# Side-chain changes in a minibinder against the CI repressor

The target is the CI repressor from Enterobacterales: MNFGTGAKAAIERLVEAYGFKNRQALCDHLGVSKSTLANRYMRDSFPADWVIQAALETGVSLRWLATGEGPKFDDARNDVIAIPRQKLIDGKLYDSNYYMFDKAFLSDGLKDPVVILDGDITYIADRQFDEVVDGKWLVEIEGQTSIRDLARIPVEKIRVIGGSVDFDCFISDIIFIAKIIKLTISA

The starting minibinder is: SYFKKLVKKMNKENAKKLIKKAKEMQKIVFDRYKKNKDDELSDKLADQLLELRDMIAEAKEKL

The two are predicted to dock like this:
Amino acid sequence: MNFGTGAKAAIERLVEAYGFKNRQALCDHLGVSKSTLANRYMRDSFPADWVIQAALETGVSLRWLATGEGPKFDDARNDVIAIPRQKLIDGKLYDSNYYMFDKAFLSDGLKDPVVILDGDITYIADRQFDEVVDGKWLVEIEGQTSIRDLARIPVEKIRVIGGSVDFDCFISDIIFIAKIIKLTISA
Amino acid sequence: SYFKKLVKKMNKENAKKLIKKAKEMQKIVFDRYKKNKDDELSDKLADQLLELRDMIAEAKEKL
């Protein structure tokens, strides 16, 4: 075990713990530049802050992340789930890797969860749902994908709220993609 | 700076979990520091202990 000189190995374990393909994906997740990560990697400067964050976010053992020793997961490793992540930009969804979440942060009963990034807001949604109910939804209307508040009104109609203007339409006019379960606002 | 931004985004519950994990890291580093005989590695481990102390203090400001 080599804490003082083990930064290269720790960074490689971070990439593995998050399930990323490469160090660039780690940079994207952490919100650090490629040069920042390369500098730590080349100087062998141990990234304690990234390791601690990863242990919290992934549920991977802190000891394993820091040292490579011991089991990769502690007793509660089945508490972690991989959730696909997508970006919503100008009415379109783009695949954007995934998050590993502690199940304790998620609502019970999620069947097909997805994370949607829409500007400064992060949503957790479920792509498997039984019926359309009032609430916040990821929808496609006339080829444009957006997150809208929906309220059912009589005779198979829906009031769509959250755009430049509110409007009513038939349920059949809307493609329902996912029910929004939670949201988090970046400060 | 990186750690400060991370803590700023956290609620109090998550900040407590972060502090707990940082203290676990301190124990791991301190155990290595006590057993280590290499002077250069000892200096690096001592620096890491100081960085962890600063990280914990910063996270406690969230509470």

All structures and effects on binding described here are computed, and none has been measured.

## Round 1: Gln48 to Leu

Changing binder Gln48 to Leu, in helix 3, is predicted to weaken binding greatly. The glutamine only grazes target Phe46 and Ala48, whereas the leucine meets target Leu56 and Leu62 with the binder docked differently. The added hydrophobic group may favor a competing arrangement. The starting design remains the baseline.

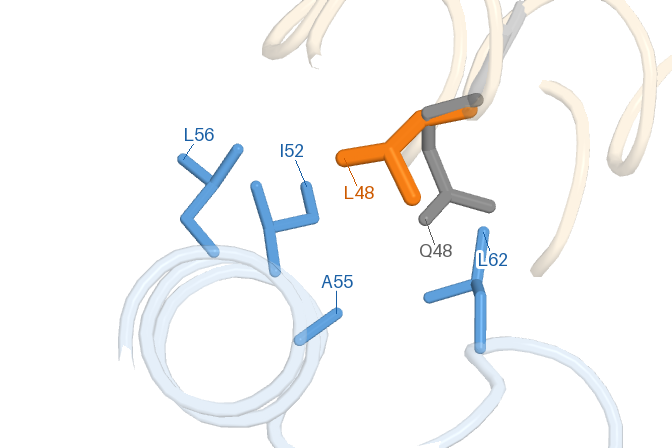
Gln48 to Leu near target Ile52, Ala55, Leu56 and Leu62, with the old binder overlaid on the new pose (old side chain gray, new orange, target residues blue). Each close-up shows one of several predicted models, with close polar atoms joined by dashes; the text follows the consensus of the predictions, so the two can differ.

## Round 2: Ile28 to Trp and Gln48 to Phe

Together, Ile28 to Trp and Gln48 to Phe are expected to hurt badly. Ile28, in helix 2, rests against target Phe3, Leu62 and Arg63, but the variant cannot be placed reliably on the target. The aromatic rings may be too bulky, though neither can be blamed individually.

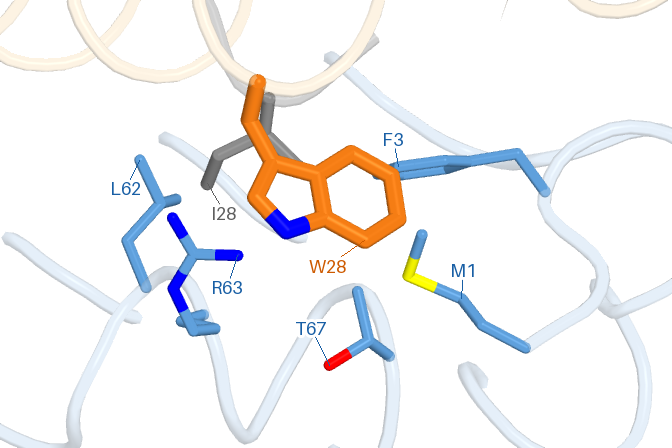
Ile28 to Trp, overlaid on the earlier pose, near target Phe3, Leu62 and Arg63.

## Round 3: Tyr2 to Leu and Met55 to Ala

Pairing Tyr2 to Leu with Met55 to Ala is predicted to destabilize the complex. In helix 1, Tyr2 contacts target Leu30, Val32, Asp49 and Trp50 and hydrogen bonds to target Gln53. Of these, leucine reaches only Asp49. In helix 3, alanine gives up methionine's contact with that same aspartate, and the binder shifts. Both changes shrink a side chain, which probably leaves less surface buried.

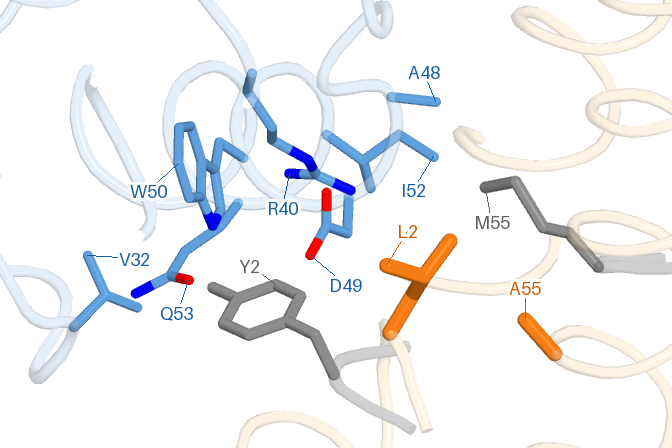
Tyr2 to Leu and Met55 to Ala, with target Val32, Asp49, Trp50 and Gln53.

## Round 4: Leu18 to Phe, Arg32 to Met and Gln48 to Leu

The combination of Leu18 to Phe, Arg32 to Met and Gln48 to Leu is predicted to weaken binding sharply. In the baseline's helix 2, Leu18 lies on target Ile52 and Leu56, and Arg32 on target Met1 and Phe3. No dependable docking emerges for the variant, so the contacts cannot identify the cause.

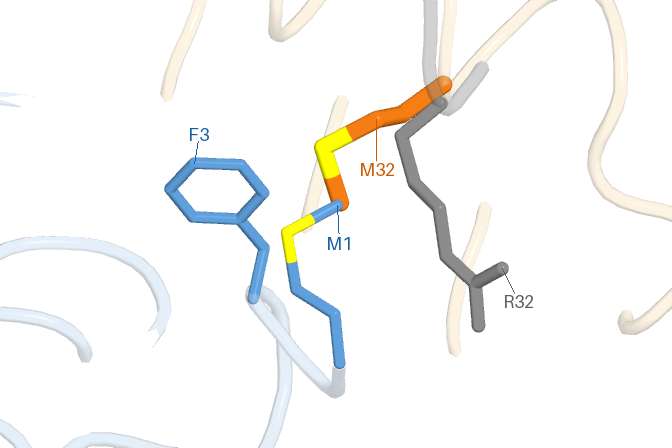
Arg32 to Met, overlaid on the earlier pose, beside target Met1 and Phe3.

## Round 5: Arg32 to Met and Leu41 to Glu

Arg32 to Met with Leu41 to Glu is expected to help, and both enter the baseline. Met32 keeps the contact with target Phe3 but leaves target Met1. In helix 3, Leu41 only skims target Asn2 and Gly4, while Glu41 settles against target Met1 and Asn2 and hydrogen bonds to the latter's backbone.

A carboxylate is a good partner for an exposed backbone NH, so this may secure the target's N-terminus, even as binder Ile28 loses touch with target Phe3. Neither change is tested alone, so the credit belongs to the pair.

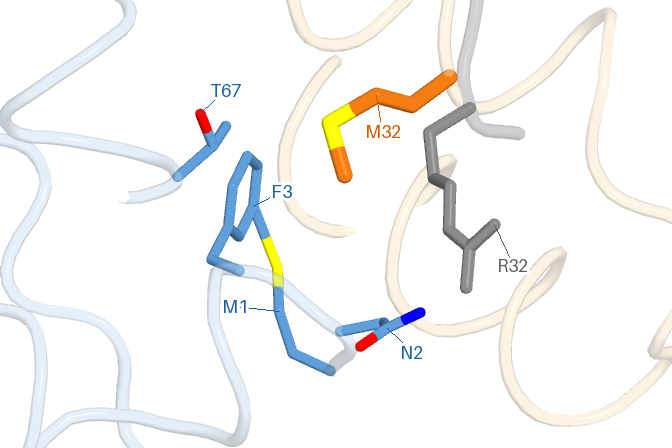
Arg32 to Met, with target Met1, Asn2, Phe3 and Thr67.

## Round 6: Leu18 to Glu

Leu18 to Glu is predicted to destabilize the complex severely. Leucine covers target Ile52 and Leu56, and with glutamate the binder finds no convincing position. The likely reason is the cost of stripping water from a charge to set it against hydrocarbon side chains.

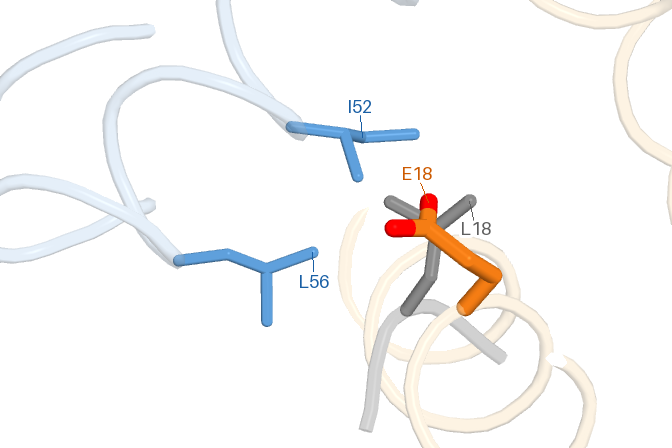
Leu18 to Glu, beside target Ile52 and Leu56.

## Round 7: Lys44 to Arg

Changing Lys44 to Arg, in helix 3, is expected to hurt considerably. In this baseline the lysine has no consistent partner. Arginine reaches target Ser45, and the binder shifts: it gains contacts with target Phe46, but Leu18 leaves target Ile52, and Val29 and Met32 leave target Phe3. Although the charge is conserved, the new contacts seem to come at the expense of more useful hydrophobic ones.

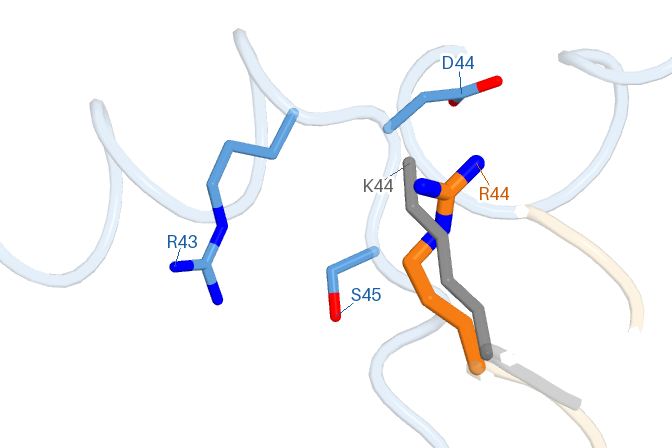
Lys44 to Arg near target Arg43, Asp44 and Ser45, with the old binder overlaid on the new pose.

## Round 8: Met10 to Val, Met25 to Phe and Lys44 to Leu

Binding is predicted to weaken greatly with Met10 to Val, Met25 to Phe and Lys44 to Leu. Met25, in helix 2, nestles among target Phe46, Val51, Ile52, Leu62 and Ala66. Phenylalanine trades target Val51 for Ala48, while binder Tyr2 loses target Leu30, Val32 and Trp50.

A rigid ring may fit less well than flexible methionine. However, the changes at loop position 10 and at position 44, neither of which makes a lasting target contact, could also contribute.

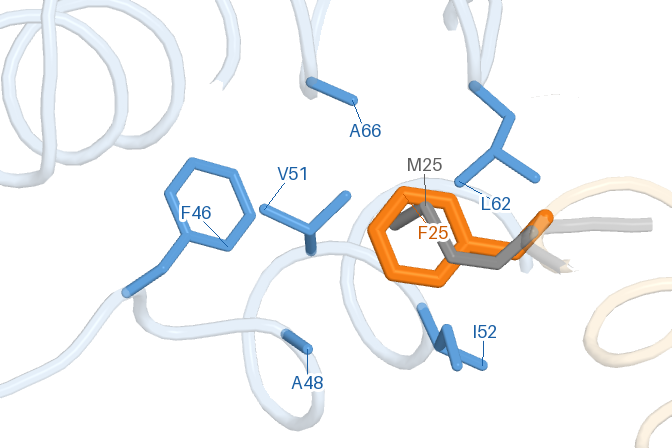
Met25 to Phe among target Phe46, Ala48, Val51, Ile52, Leu62 and Ala66.

## Round 9: Phe3 to Tyr and Lys44 to Arg

Binder Phe3 to Tyr, combined with Lys44 to Arg, is expected to hurt. The tyrosine, in helix 1, loses phenylalanine's contact with target Asp49, and Arg44 merely brushes target Arg43 and Ser45. As in round 7, the binder shifts and its Val29 and Met32 leave target Phe3, which suggests that the arginine drives the movement.

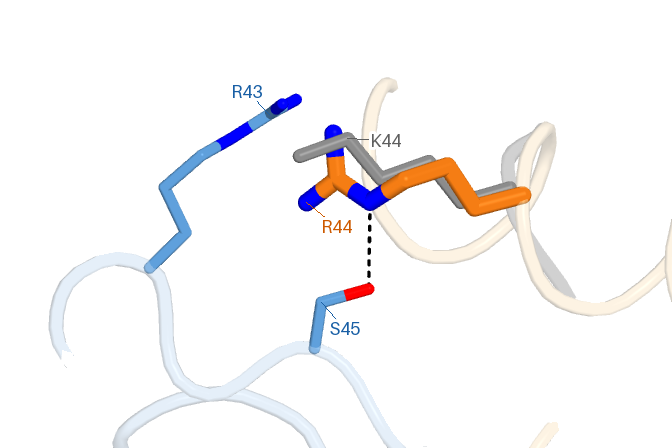
Lys44 to Arg near target Arg43 and Ser45, with the old binder overlaid on the new pose.

## Round 10: Leu45 to Tyr

Leu45 to Tyr, in helix 3, leaves predicted binding essentially unchanged. Either side chain lies against target Phe3, so the site appears to accept a larger ring without profiting from it. The baseline keeps leucine.

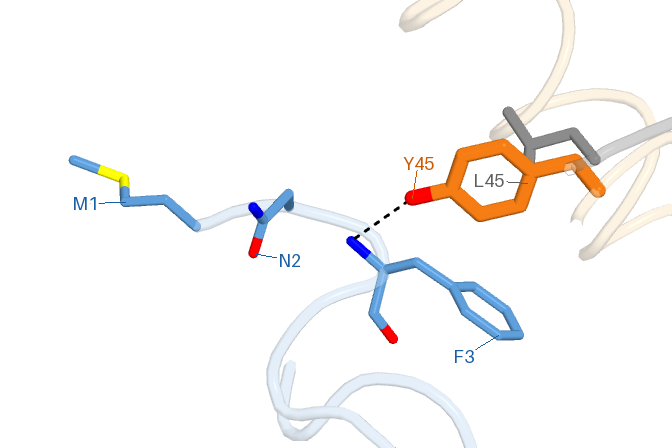
Leu45 to Tyr, with target Met1, Asn2 and Phe3.

## Round 11: Phe3 to Gln and Val29 to Ile

Changing binder Phe3 to Gln and Val29 to Ile is predicted to destabilize the complex markedly. Glutamine still meets target Asp49, but Ile29, in helix 2, loses valine's contact with target Phe3. Either that loss or the removal of an aromatic ring from helix 1 could be responsible.

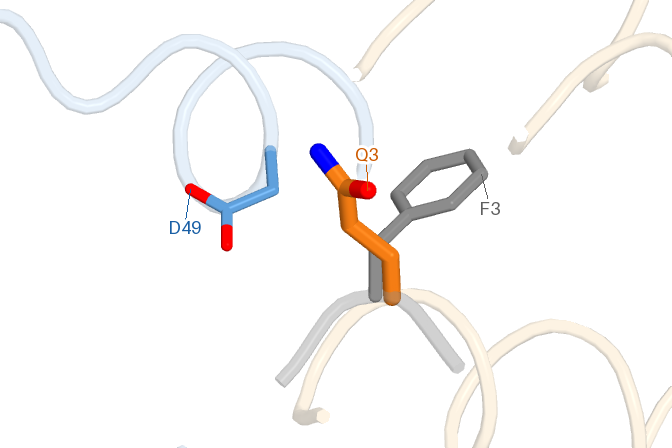
Binder Phe3 to Gln, beside target Asp49.

## Round 12: Glu41 to Gln

Glu41 to Gln is predicted to weaken binding. The glutamine abandons target Met1 and Asn2 and hydrogen bonds to the backbone of target Arg43 and Asp44. The binder moves, taking Tyr2 off target Val32, Asp49 and Trp50. Because the two side chains are nearly the same size, the charge or hydrogen-bonding pattern of glutamate is probably what matters.

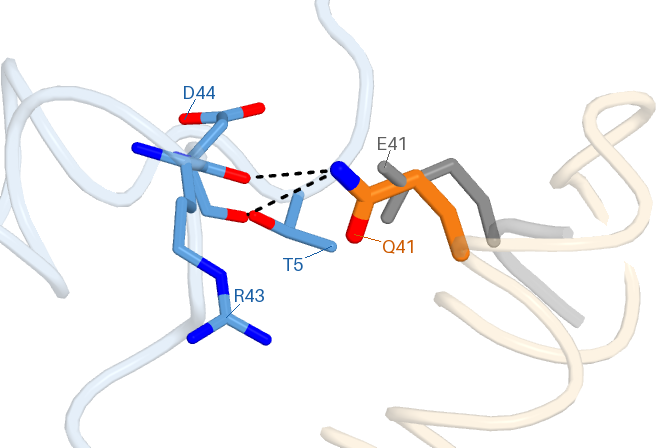
Glu41 to Gln near target Thr5, Arg43 and Asp44, with the old binder overlaid on the new pose.

## Round 13: Glu24 to Arg

Glu24 to Arg, in helix 2, is expected to hurt severely. The glutamate makes only glancing contact with target Leu62, yet the variant has no well-defined bound position. The contacts do not explain this, although reversing a charge could matter at longer range.

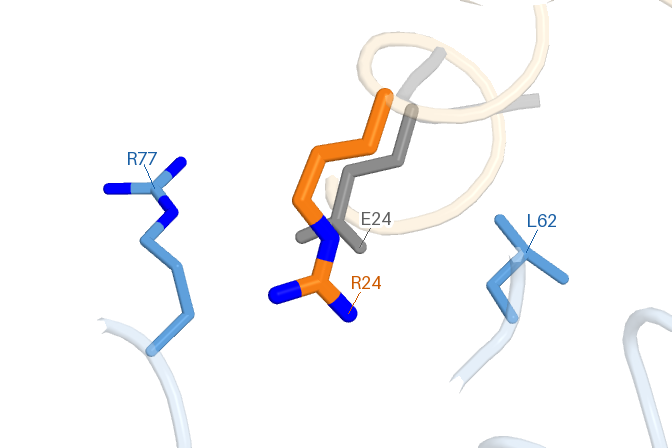
Glu24 to Arg, overlaid on the earlier pose, near target Leu62 and Arg77.

## Round 14: Met25 to Gln and Leu45 to Phe

Met25 to Gln with Leu45 to Phe is predicted to destabilize the complex greatly. The variant cannot be docked with any certainty. Since position 45 tolerates a ring in round 10, suspicion falls on the polar amide replacing methionine in the hydrophobic patch around target Phe46, Ile52 and Leu62, though that change is not isolated.

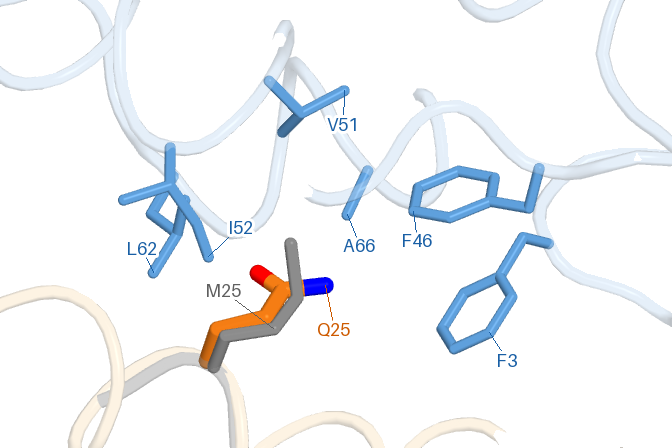
Met25 to Gln, overlaid on the earlier pose, among target Phe46, Val51, Ile52, Leu62 and Ala66.

## Round 15: Lys21 to Asn and Asp31 to Val

Lys21 to Asn and Asp31 to Val, both in helix 2, are expected to hurt. Lys21 lies along target Ala55 and Leu56, probably using its long hydrocarbon stem, while the shorter asparagine hardly reaches them. Position 31 swaps a faint contact with target Arg63 for faint ones with target Met1 and Phe3. The binder also shifts, and Tyr2 loses target Leu30, Val32 and Trp50.

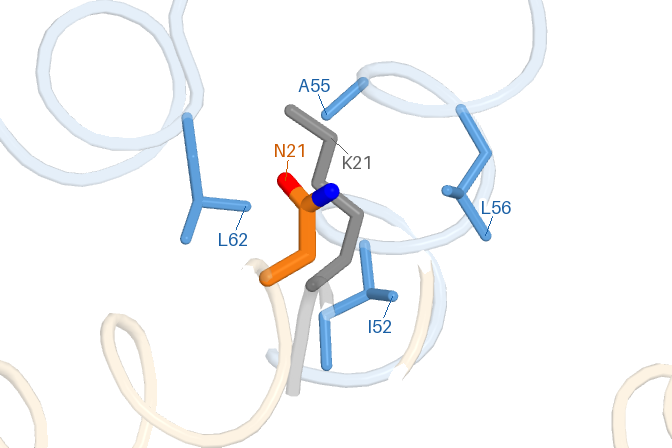
Lys21 to Asn, with target Ile52, Ala55, Leu56 and Leu62.

## Round 16: Gln48 to Leu

On the current baseline, Gln48 to Leu is predicted to strengthen binding, and it is carried forward. Glutamine here contacts target Phe3, while leucine sits against target Phe46, plausibly extending the hydrophobic cover that binder Met25 gives that ring.

The same change is strongly disfavored in round 1. The only differences now are Met32 and Glu41, which may hold the binder in an orientation where leucine is useful.

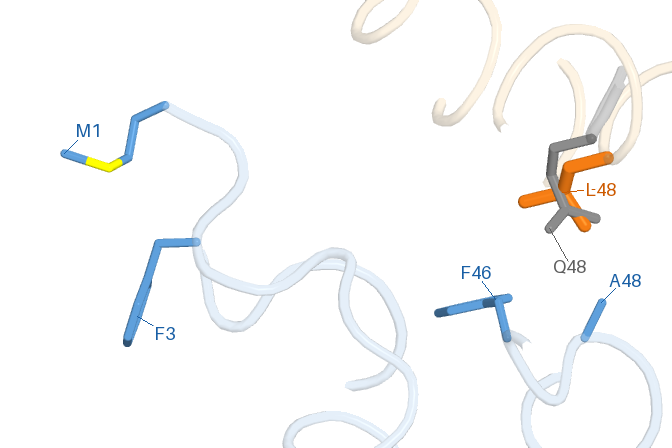
Gln48 to Leu, with target Met1, Phe3, Phe46 and Ala48.

## Round 17: Leu6 to Tyr, Leu18 to Phe and Leu52 to Asp

Together, Leu6 to Tyr, Leu18 to Phe and Leu52 to Asp are predicted to stabilize the complex, and all three join the baseline. Tyr6, in helix 1, retains the contact with target Gln53, and Phe18 those with target Ile52 and Leu56. Binder Asp52, in helix 3, stays at the fringe of the interface.

Binder Lys21 gains target Ile52 and Leu62, while Tyr2 loses target Asp49. The larger rings may cover their partners more fully, but the individual contributions are unresolved.

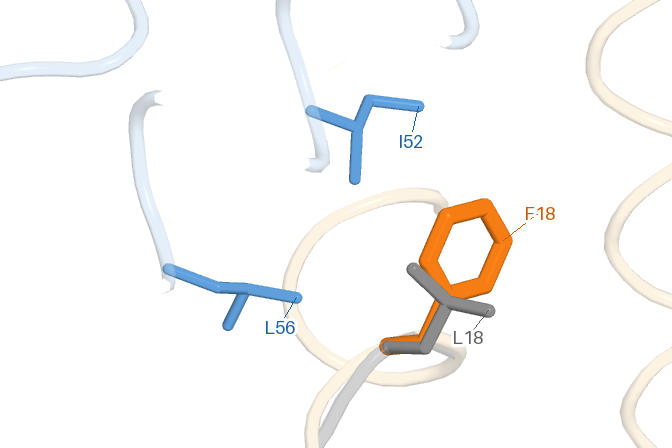
Leu18 to Phe, beside target Ile52 and Leu56.

## Round 18: Tyr2 to Val and Lys17 to Leu

Tyr2 to Val with Lys17 to Leu is predicted to weaken binding. Valine keeps target Leu30 and Trp50 but loses target Val32 and the hydrogen bond to target Gln53. Position 17, in helix 2, only skims target Leu56 either way. New hydrogen bonds elsewhere, to target Met1, Gly31 and Asp49, apparently do not compensate, and the baseline stands.

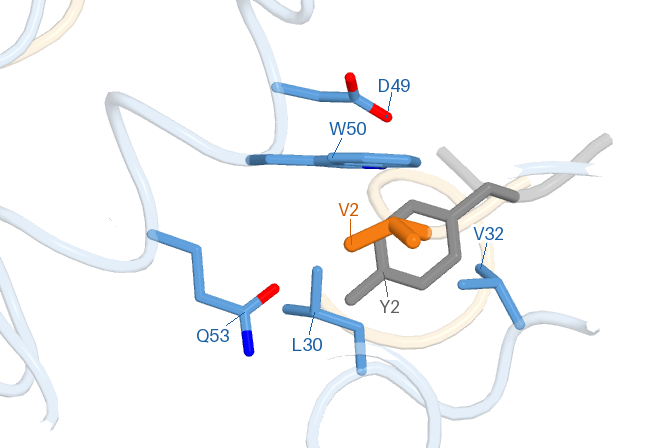
Tyr2 to Val, with target Leu30, Val32, Asp49, Trp50 and Gln53.

## The best design and what this target wants

The best design comes from round 17 and is predicted to bind far more strongly than the start. It carries Leu6 to Tyr, Leu18 to Phe, Arg32 to Met, Leu41 to Glu, Gln48 to Leu and Leu52 to Asp.

Its sequence is: SYFKKYVKKMNKENAKKFIKKAKEMQKIVFDMYKKNKDDEESDKLADLLLEDRDMIAEAKEKL

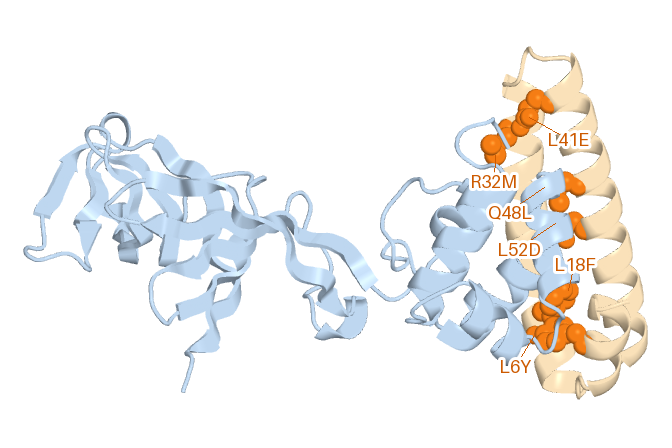
The whole complex, with the target pale blue, the binder pale orange and side chains that differ from the start as orange spheres.

The predictions favor hydrophobic cover over target Phe46, Ile52, Leu56 and Leu62. Flexible binder Met25 sits at the center, surrounded by Phe18, Ile28, Leu48 and the long side chain of Lys21. Leu48 is favored only once Met32 and Glu41 are present, so a rejected change can deserve another look on a new baseline.

They also favor an anchor on each side of that patch. Binder Tyr2 sets its ring against target Leu30, Val32 and Trp50 and hydrogen bonds to target Gln53, with binder Phe3 and Tyr6 alongside. Binder Glu41 offers a carboxylate to the backbone of target Asn2.

Single changes argue against glutamate at binder position 18, glutamine at 41 and arginine at 24 or 44. Less directly, combined changes argue against smaller residues at 2 or 21, a polar or aromatic residue at 25, and tryptophan at 28. In these predictions, new contacts that come with a displaced binder do not make up for the ones lost.